Mutations in a minibinder designed against a glutathione transferase

The target was a glutathione transferase from the Colletotrichum gloeosporioides species complex.

Target sequence: MASIIKLYGDFFSPFTIICLFTLHEKGLSFEHVDVKLFSHETKRDLMNAKHPFGKVPILEDIDADGNITKVCGSCTHSRAISRWLAVKHASEGTALLPNFEDYKAIAQFEEAACFESSYLAASSVTYLKQKVVHPKIGVPVDPGAMEESLHQVKANLQVFDRILSARQYLTGNNFSLIDVWSAIFIYSLLETDPEFLQDLPSLASWWKSVSSRPAWQRTTAQIASRWEAMK

Starting binder sequence: MPFAGPGMEFLRKAEKALEENSPEEVVEMLRDSARLWRSDKALELVEKYKAMGNLSKEEVMELGRQVAAILVDEAFS

Folding the sequences together gives this model.
């Protein structure tokens, strides 16, 4: 039965984009409700009604009987939203989770989830704040923080390259949520330096595969369209 | 373009607000944003600027840039 899905979040937030990529892989229709940092009236209603910590993204999934499931995320915790989509809509679009009866596949999936969150996302966010965010909003860059976070990113990408030398995707032979979660960070790093994947052949091959997916291309086309409209 | 957009839009809205409102009114909008996102760090910064008194538009925009950075950093933490 068809659900009505509303996604609340800032369209340019990487954590909203993780949810968008998930929705496109599942082939799900949704309404995006844009939530901006400078909005105090809309945010008050959202904080009071929708998120216990007053954060975004937030997903509402309204089933055919009118039952509402609300899943709240924040920062690296958009994973709850994407997991809900992958579980609730398992029969729609791309399968994004391992078979829950395959204990080895589950262990490998959860291990990859920890690696994505603790290493790829954490170091990429730290670096991109200094490299991209602060300069674009006119705040001074901390050169030491930028240098250290770049080193961490590069070291982590070498580890991910070694993992992918033995696997087609981050969890094995099948594309999964872990590849979905990772895409926005690799994309954003490559926007700062197209040579970020130089000498990382397995990761580069993986990126070619992921970035060629129609769902990712749709996601990036929407980003580009919204960016042009914002100018 | 991801990552940078939320902060850039914050500044665009703050700049437009300064075209239509007094510096004091925009400082309160910045305070409202900091309160709605539950940012003690941004609130402290807003109060520091308010204590200086008689803020120019340029000083309010500097506050806006720093509030945007704090709120984006916390949103991405």
């Amino acid at each position: 039965m068809a659900s009505i899905i509303k996604l609340y979040g800032d369209f340019f937030s990487p954590f909203t984009i993780i949810c968008l990529f998930t929705l496109h892989e599942k082939g799900l229709s949704f309404e995006h409700v844009d939530v901006k940092l400078f909005s105090h009236e809309t945010k008050r209603d959202l904080m009071n009604a929708k998120h216990p910590f007053g954060k975004v993204p937030i997903l509402e999934d309204i089933d055919a009987d009118g039952n509402i499931t609300k899943v709240c995320g924040s920062c690296t915790h958009s994973r709850a939203i994407s997991r809900w989509l992958a579980v609730k809509h398992a029969s729609e679009g791309t399968a994004l989770l391992p078979n829950f009866e395959d204990y080895k596949a589950i262990a490998q999936f959860e291990e990859a989830a920890c690696f994505e969150s603790s290493y790829l996302a954490a170091s990429s966010v730290t670096y991109l704040k200094q490299k991209v965010v602060h300069p674009k909003i006119g705040v001074p860059v901390d050169p030491g923080a930028m240098e250290e976070s770049l080193h961490q990113v590069k070291a982590n990408l070498q580890v991910f390259d070694r993992i992918l030398s033995a696997r087609q995707y981050l969890t094995g032979n099948n594309f999964s949520l872990i590849d979905v979660w990772s895409a926005i960070f690799i994309y954003s790093l490559l926007e700062t330096d197209p040579e970020f994947l130089q000498d990382l052949p397995s990761l580069a091959s993986w990126w070619k595969s992921v970035s060629s997916r129609p769902a990712w291309q749709r996601t990036t086309a929407q980003i580009a369209s919204r960016w042009e409209a914002m100018k | 373009m991801p990552f940078a957009g939320p902060g850039m839009e914050f500044l665009r809205k703050a700049e437009k607000a300064l075209e239509e409102n007094s510096p004091e009114e925009v400082v309160e909008m910045l305070r409202d944003s900091a309160r709605l996102w539950r940012s003690d760090k941004a609130l402290e910064l807003v109060e520091k600027y308010k204590a200086m008194g008689n803020l120019s538009k340029e000083e309010v925009m500097e506050l806006g840039r720093q509030v945007a950075a704090i709120l984006v950093d916390e949103a991405f933490s």

All structures and binding changes described here were computational predictions, not experimental observations.

Given M8I+M29E, the first candidate was predicted to bind about as well as the starting design, which remained the template (the best design so far). Ile8, in the binder's first helix, lay against target Lys136 and Trp227 as methionine had. In the second helix, Glu29 met target His40 instead of Phe38.

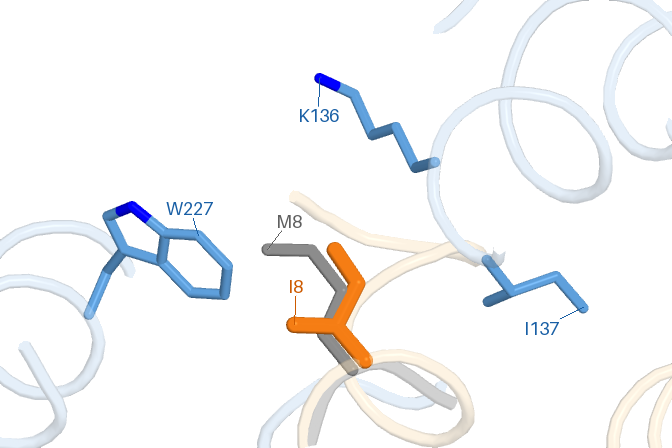
M8I with target Lys136, Ile137 and Trp227, showing the old side chain in gray, the new one in orange and target residues in blue. Throughout, dashed lines are the polar contacts of just the one model drawn; the description keeps to bonds found in a majority of the models.

The M1S+V72W mutant was expected to bind more avidly than the template, and replaced it. In the binder's fourth helix, Val72 had reached only target Val133, whereas Trp72 also covered Val125 and Lys129. The N-terminal serine barely engaged the target, giving up methionine's packing on Trp227 and a backbone hydrogen bond to Glu191. The broader nonpolar surface of tryptophan was the likelier source of the gain, although neither mutation was tried alone.

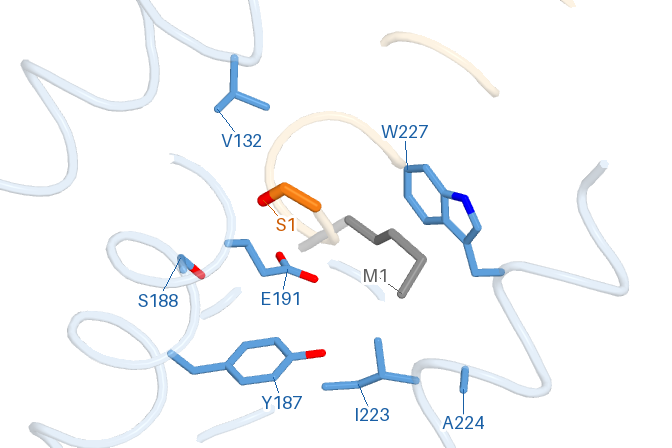
M1S with target Val132, Ser188, Glu191 and Trp227.

L11Y+L71W appeared, in the model, to impair binding severely and was discarded. Tyr11 kept leucine's contact with target Ile137, added Lys136, and hydrogen-bonded to the backbone of Ile137 and Gly138. Trp71 still rested on target Leu37. Elsewhere, binder Phe3 lost target Val125, and binder Glu9 lost its salt bridge to Lys36. The bulkier rings may have shifted the binder, but the local contacts did not explain so large a decline.

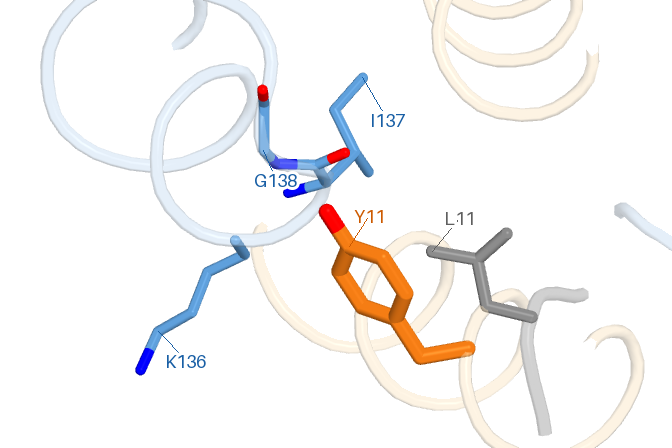
L11Y with target Lys136, Ile137 and Gly138.

Following L11I+M29F, the modelled complex was about equally stable, and the template was kept. Ile11 preserved the contact with target Ile137, as might be expected of a similarly sized aliphatic residue. Phe29, like glutamate before it, traded target Phe38 for His40, suggesting a permissive position.

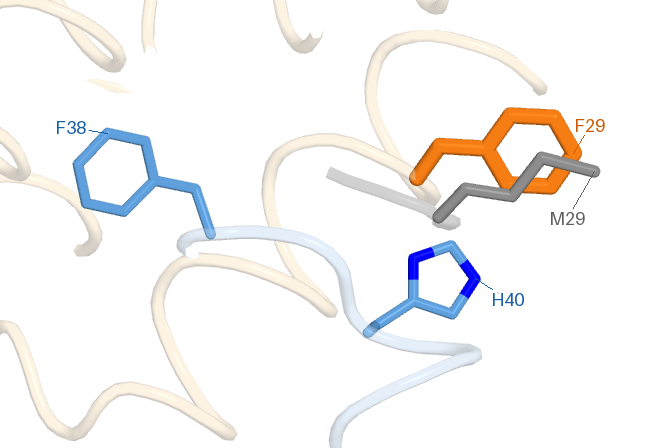
M29F with target Phe38 and His40.

Carrying M8L+K13E, the complex was computed to be about as stable as with the template, which stayed in place. Leu8 retained target Trp227 and Met230 while exchanging Lys136 for Ile137. Glu13 stayed on target Phe38 but lost Lys36, so the reversed charge found no salt bridge with that lysine.

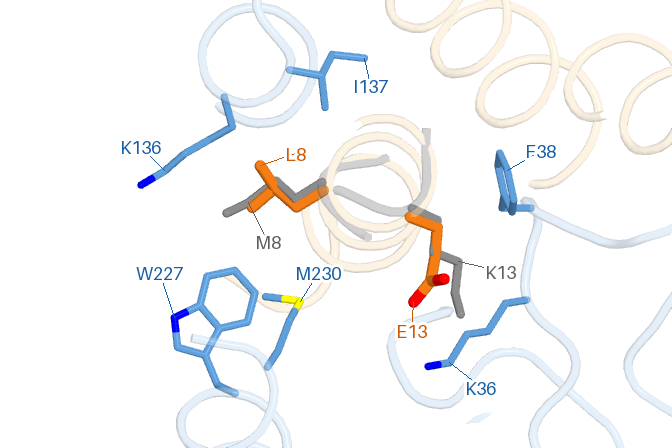
M8L+K13E with target Lys36, Phe38, Lys136, Ile137, Trp227 and Met230.

L11F+A14I yielded a binder predicted to grip the target less firmly, and it was set aside. Phe11 only grazed target Ile137, and Ile14 had no lasting contact where alanine had touched target Phe38. Both larger side chains thus packed less than those they replaced, and binder Phe3 again lost target Val125.

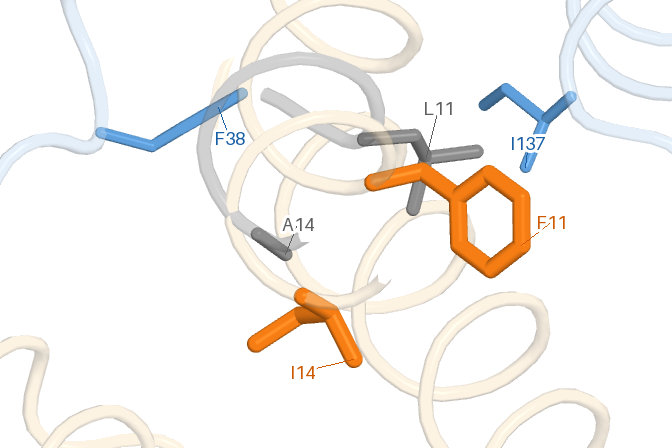
L11F+A14I with target Phe38 and Ile137.

With S33V+L36N, the binder was predicted to bind better, and this candidate became the template. In the second helix, Ser33 had hydrogen-bonded to the backbone of target Leu37 and Ser39; Val33 instead packed against Phe38 and His40. Leu36 had leaned on target Ser39, whereas Asn36 hydrogen-bonded to the backbone of His40 and Thr42. The pair plausibly suited this target loop by offering a nonpolar group to its rings and an amide to its backbone. Binder Glu9 also gained a salt bridge to target Arg226.

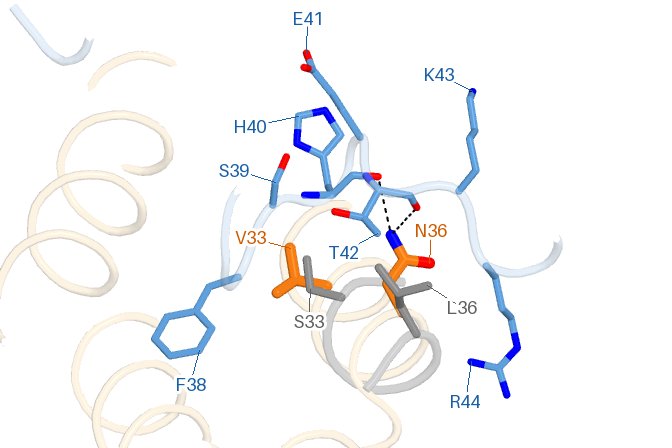
S33V+L36N with target Phe38, Ser39, His40 and Thr42.

The P2Q+E9L mutant was expected to bind less avidly than the template and was dropped. Gln2 kept proline's contacts with target Phe12, Ile17 and Ile223, and added Pro14 and hydrogen bonds to Trp227 and the Phe11 backbone. Leu9, however, touched target Phe12 in place of Met230 and could not bridge to Arg226. Binder Met8 also lost target Trp227 and Met230. These losses, or the cost of placing an amide among nonpolar residues, may have outweighed the new bonds.

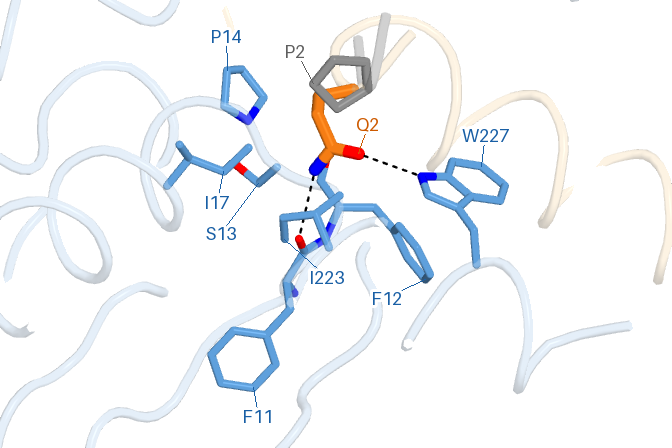
P2Q with target Phe11, Phe12, Pro14, Ile17, Ile223 and Trp227.

L11K+E74A appeared to weaken predicted binding greatly and was not retained. Lys11 still touched target Ile137, and position 74 barely reached target Cys75 before or after. Binder Glu9 switched its salt bridge from target Arg226 to Lys36. A positive charge beside Ile137 and near Lys136 may have been unfavorable, though the contacts left the size of the loss unexplained.

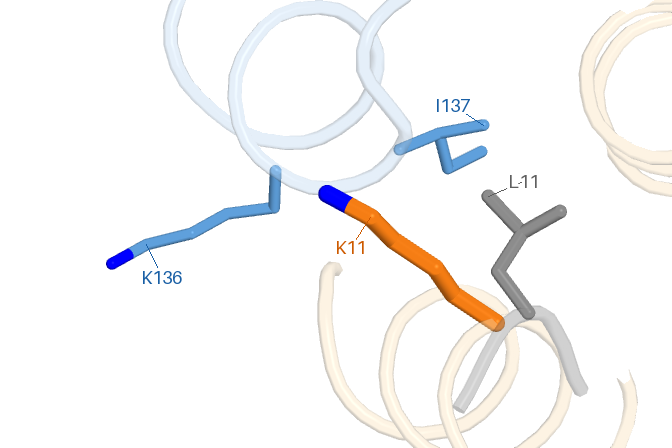
L11K with target Lys136 and Ile137.

Following R38Q+A75L, the complex had about the same computed stability, leaving the template unchanged. Arg38, in a binder loop, had hydrogen-bonded to target Asn48 and the Pro52 backbone and packed on Phe53, but sat near the like-charged Arg44. Gln38 bonded only to the Phe53 backbone, while Leu75 added target Cys75 to alanine's contact with Phe38. Relieved repulsion and extra packing may have offset the lost interactions.

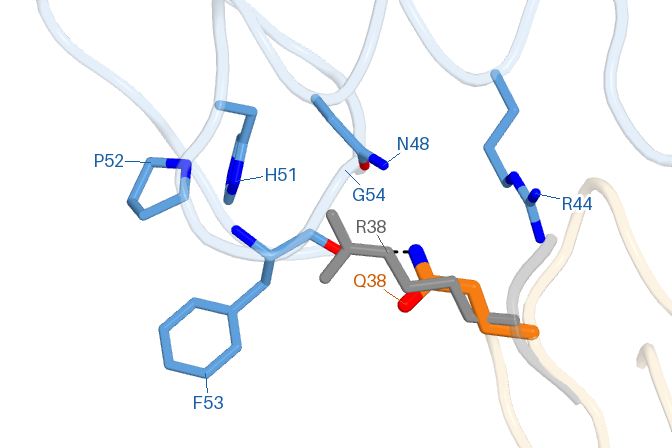
R38Q with target Arg44, Asn48, Pro52 and Phe53.

Carrying F3W+M8G, the modelled complex appeared less stable, and the candidate was rejected. Trp3 kept phenylalanine's contacts with target Pro14, Val125, Leu128, Phe185 and Ser188, adding Phe15 and a hydrogen bond to Ser188. Gly8 lost methionine's packing on target Trp227 and Met230. Because glycine also tends to destabilize helices, it was a plausible cause, although crowding by tryptophan could not be excluded.

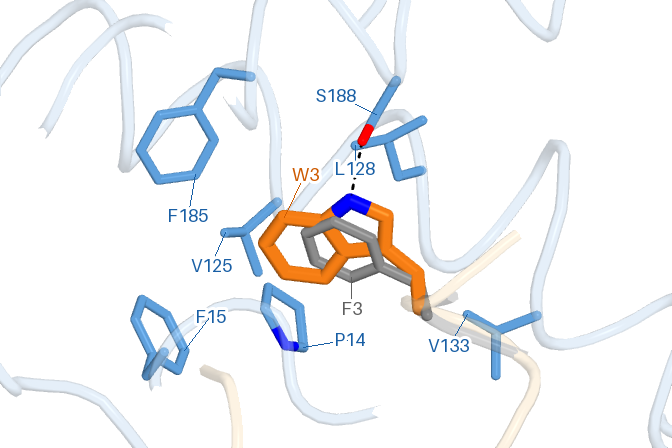
F3W with target Pro14, Phe15, Val125, Leu128, Phe185 and Ser188.

F3S+E9R gave a binder with a weaker predicted grip, and the template stood. Ser3 vacated the largely hydrophobic pocket, making only a main-chain hydrogen bond with target Phe12. Arg9 formed a salt bridge with target Asp10, whose charge had matched that of Glu9, but gave up Arg226. The new pairing seemingly could not make up for the emptied pocket.

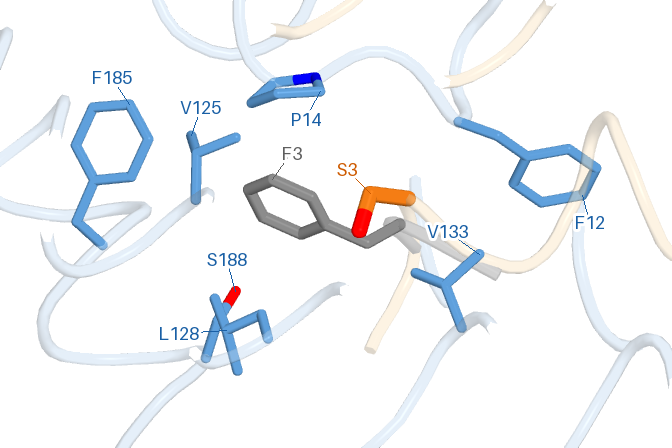
F3S with target Phe12, Pro14, Val125, Leu128, Phe185 and Ser188.

Given F3L+E9K, the binder was predicted to bind worse, and neither mutation was kept. Leu3 reached target Pro14 and Leu128 but not Val125, Phe185 or Ser188, suggesting that it underfilled the pocket. Lys9, like arginine, paired with target Asp10 instead of Arg226. Both candidates had altered the same positions, so the cost at each could not be separated.

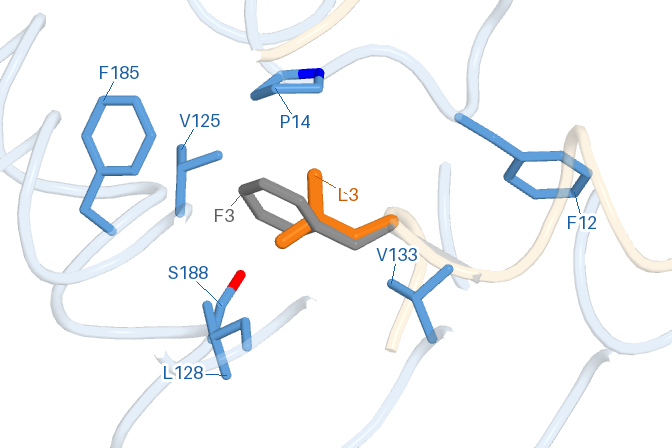
F3L with target Pro14, Val125, Leu128, Phe185 and Ser188.

The M29L+W37L mutant was expected to bind much as the template did, and was not adopted. Binder Trp37 had contacted target Val35, Leu37, Phe38, Thr42 and Val56 and hydrogen-bonded to the Ser39 backbone; leucine retained only Phe38. Binder Leu29 scarcely reached target His40, on which methionine had rested. The contacts did not explain why so much packing could be spared.

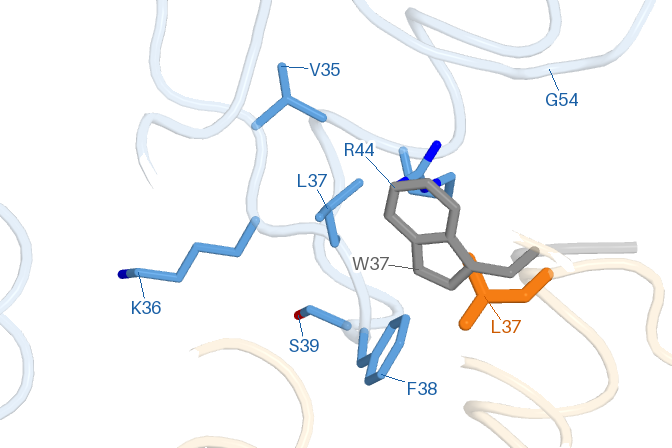
W37L with target Val35, Leu37, Phe38 and Ser39.

M8I+F76H appeared to impair modelled binding and was discarded. Ile8 kept target Lys136 and Trp227 but lost Met230. At the end of the fourth helix, His76 retained target Pro14 and Phe15 but lost phenylalanine's contacts with Ser13 and Leu37. Since M8I had been tolerated in an earlier candidate, the smaller, more polar ring at position 76 was the likelier cause.

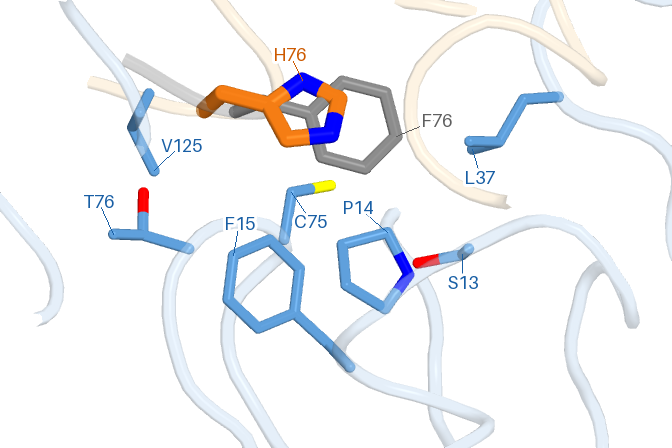
F76H with target Ser13, Pro14, Phe15 and Leu37.

Following N36L+W37H, the complex was predicted to be less stable, and the template was retained. Leu36 touched target Arg44 but could not reproduce asparagine's hydrogen bonds to the His40 and Thr42 backbone. His37 kept only target Phe38 and bonded to the backbone of target Leu37 instead of Ser39. As W37L had been tolerated, the loss of Asn36 was a reasonable suspect, though histidine's polarity may have contributed.

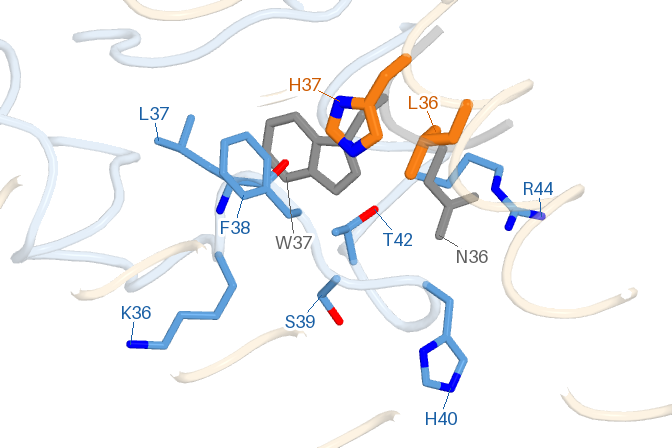
N36L+W37H with target Leu37, Phe38, Ser39, His40, Thr42 and Arg44.

The best design overall carried M1S+S33V+L36N+V72W and was predicted to bind far better than the starting design, with a confidently modelled interface.

Final binder sequence: SPFAGPGMEFLRKAEKALEENSPEEVVEMLRDVARNWRSDKALELVEKYKAMGNLSKEEVMELGRQVAAILWDEAFS

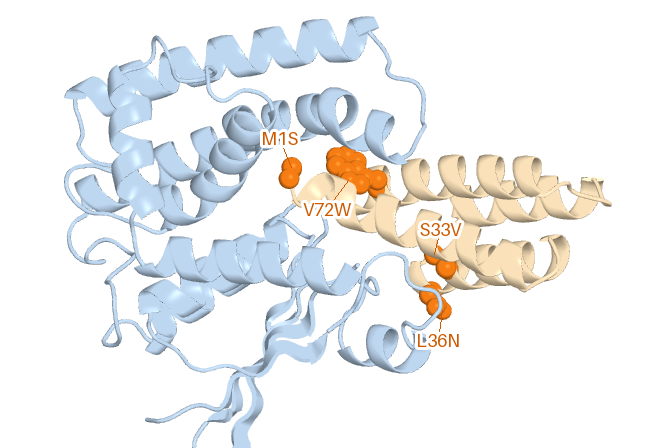
The final complex, with the target in pale blue, the binder in pale orange and side chains that differ from the start as orange spheres.

Although mutations were always paired, leaving individual effects inferred, the predictions favored a mainly hydrophobic interface with a few well-placed polar groups. Aromatic binder residues appeared to anchor it: Phe3 in the pocket of target Pro14, Val125, Leu128 and Phe185, Trp72 across target Val125, Lys129 and Val133, and Phe76 on target Pro14 and Phe15. The target loop from Phe38 to Thr42 was best matched by a small nonpolar residue at binder position 33 and a hydrogen-bonding amide at 36. Medium-sized nonpolar side chains suited positions 8 and 11, facing target Trp227 and Ile137, and every candidate that replaced Glu9, the partner of target Arg226, fared worse. Binder positions 13, 29, 37, 38 and 75 tolerated some change. The predictions argued against replacing Pro2 with glutamine, shrinking Phe3, or placing glycine at 8, an aromatic or lysine residue at 11, or histidine at 76, and new hydrogen bonds or salt bridges did not by themselves ensure better computed binding.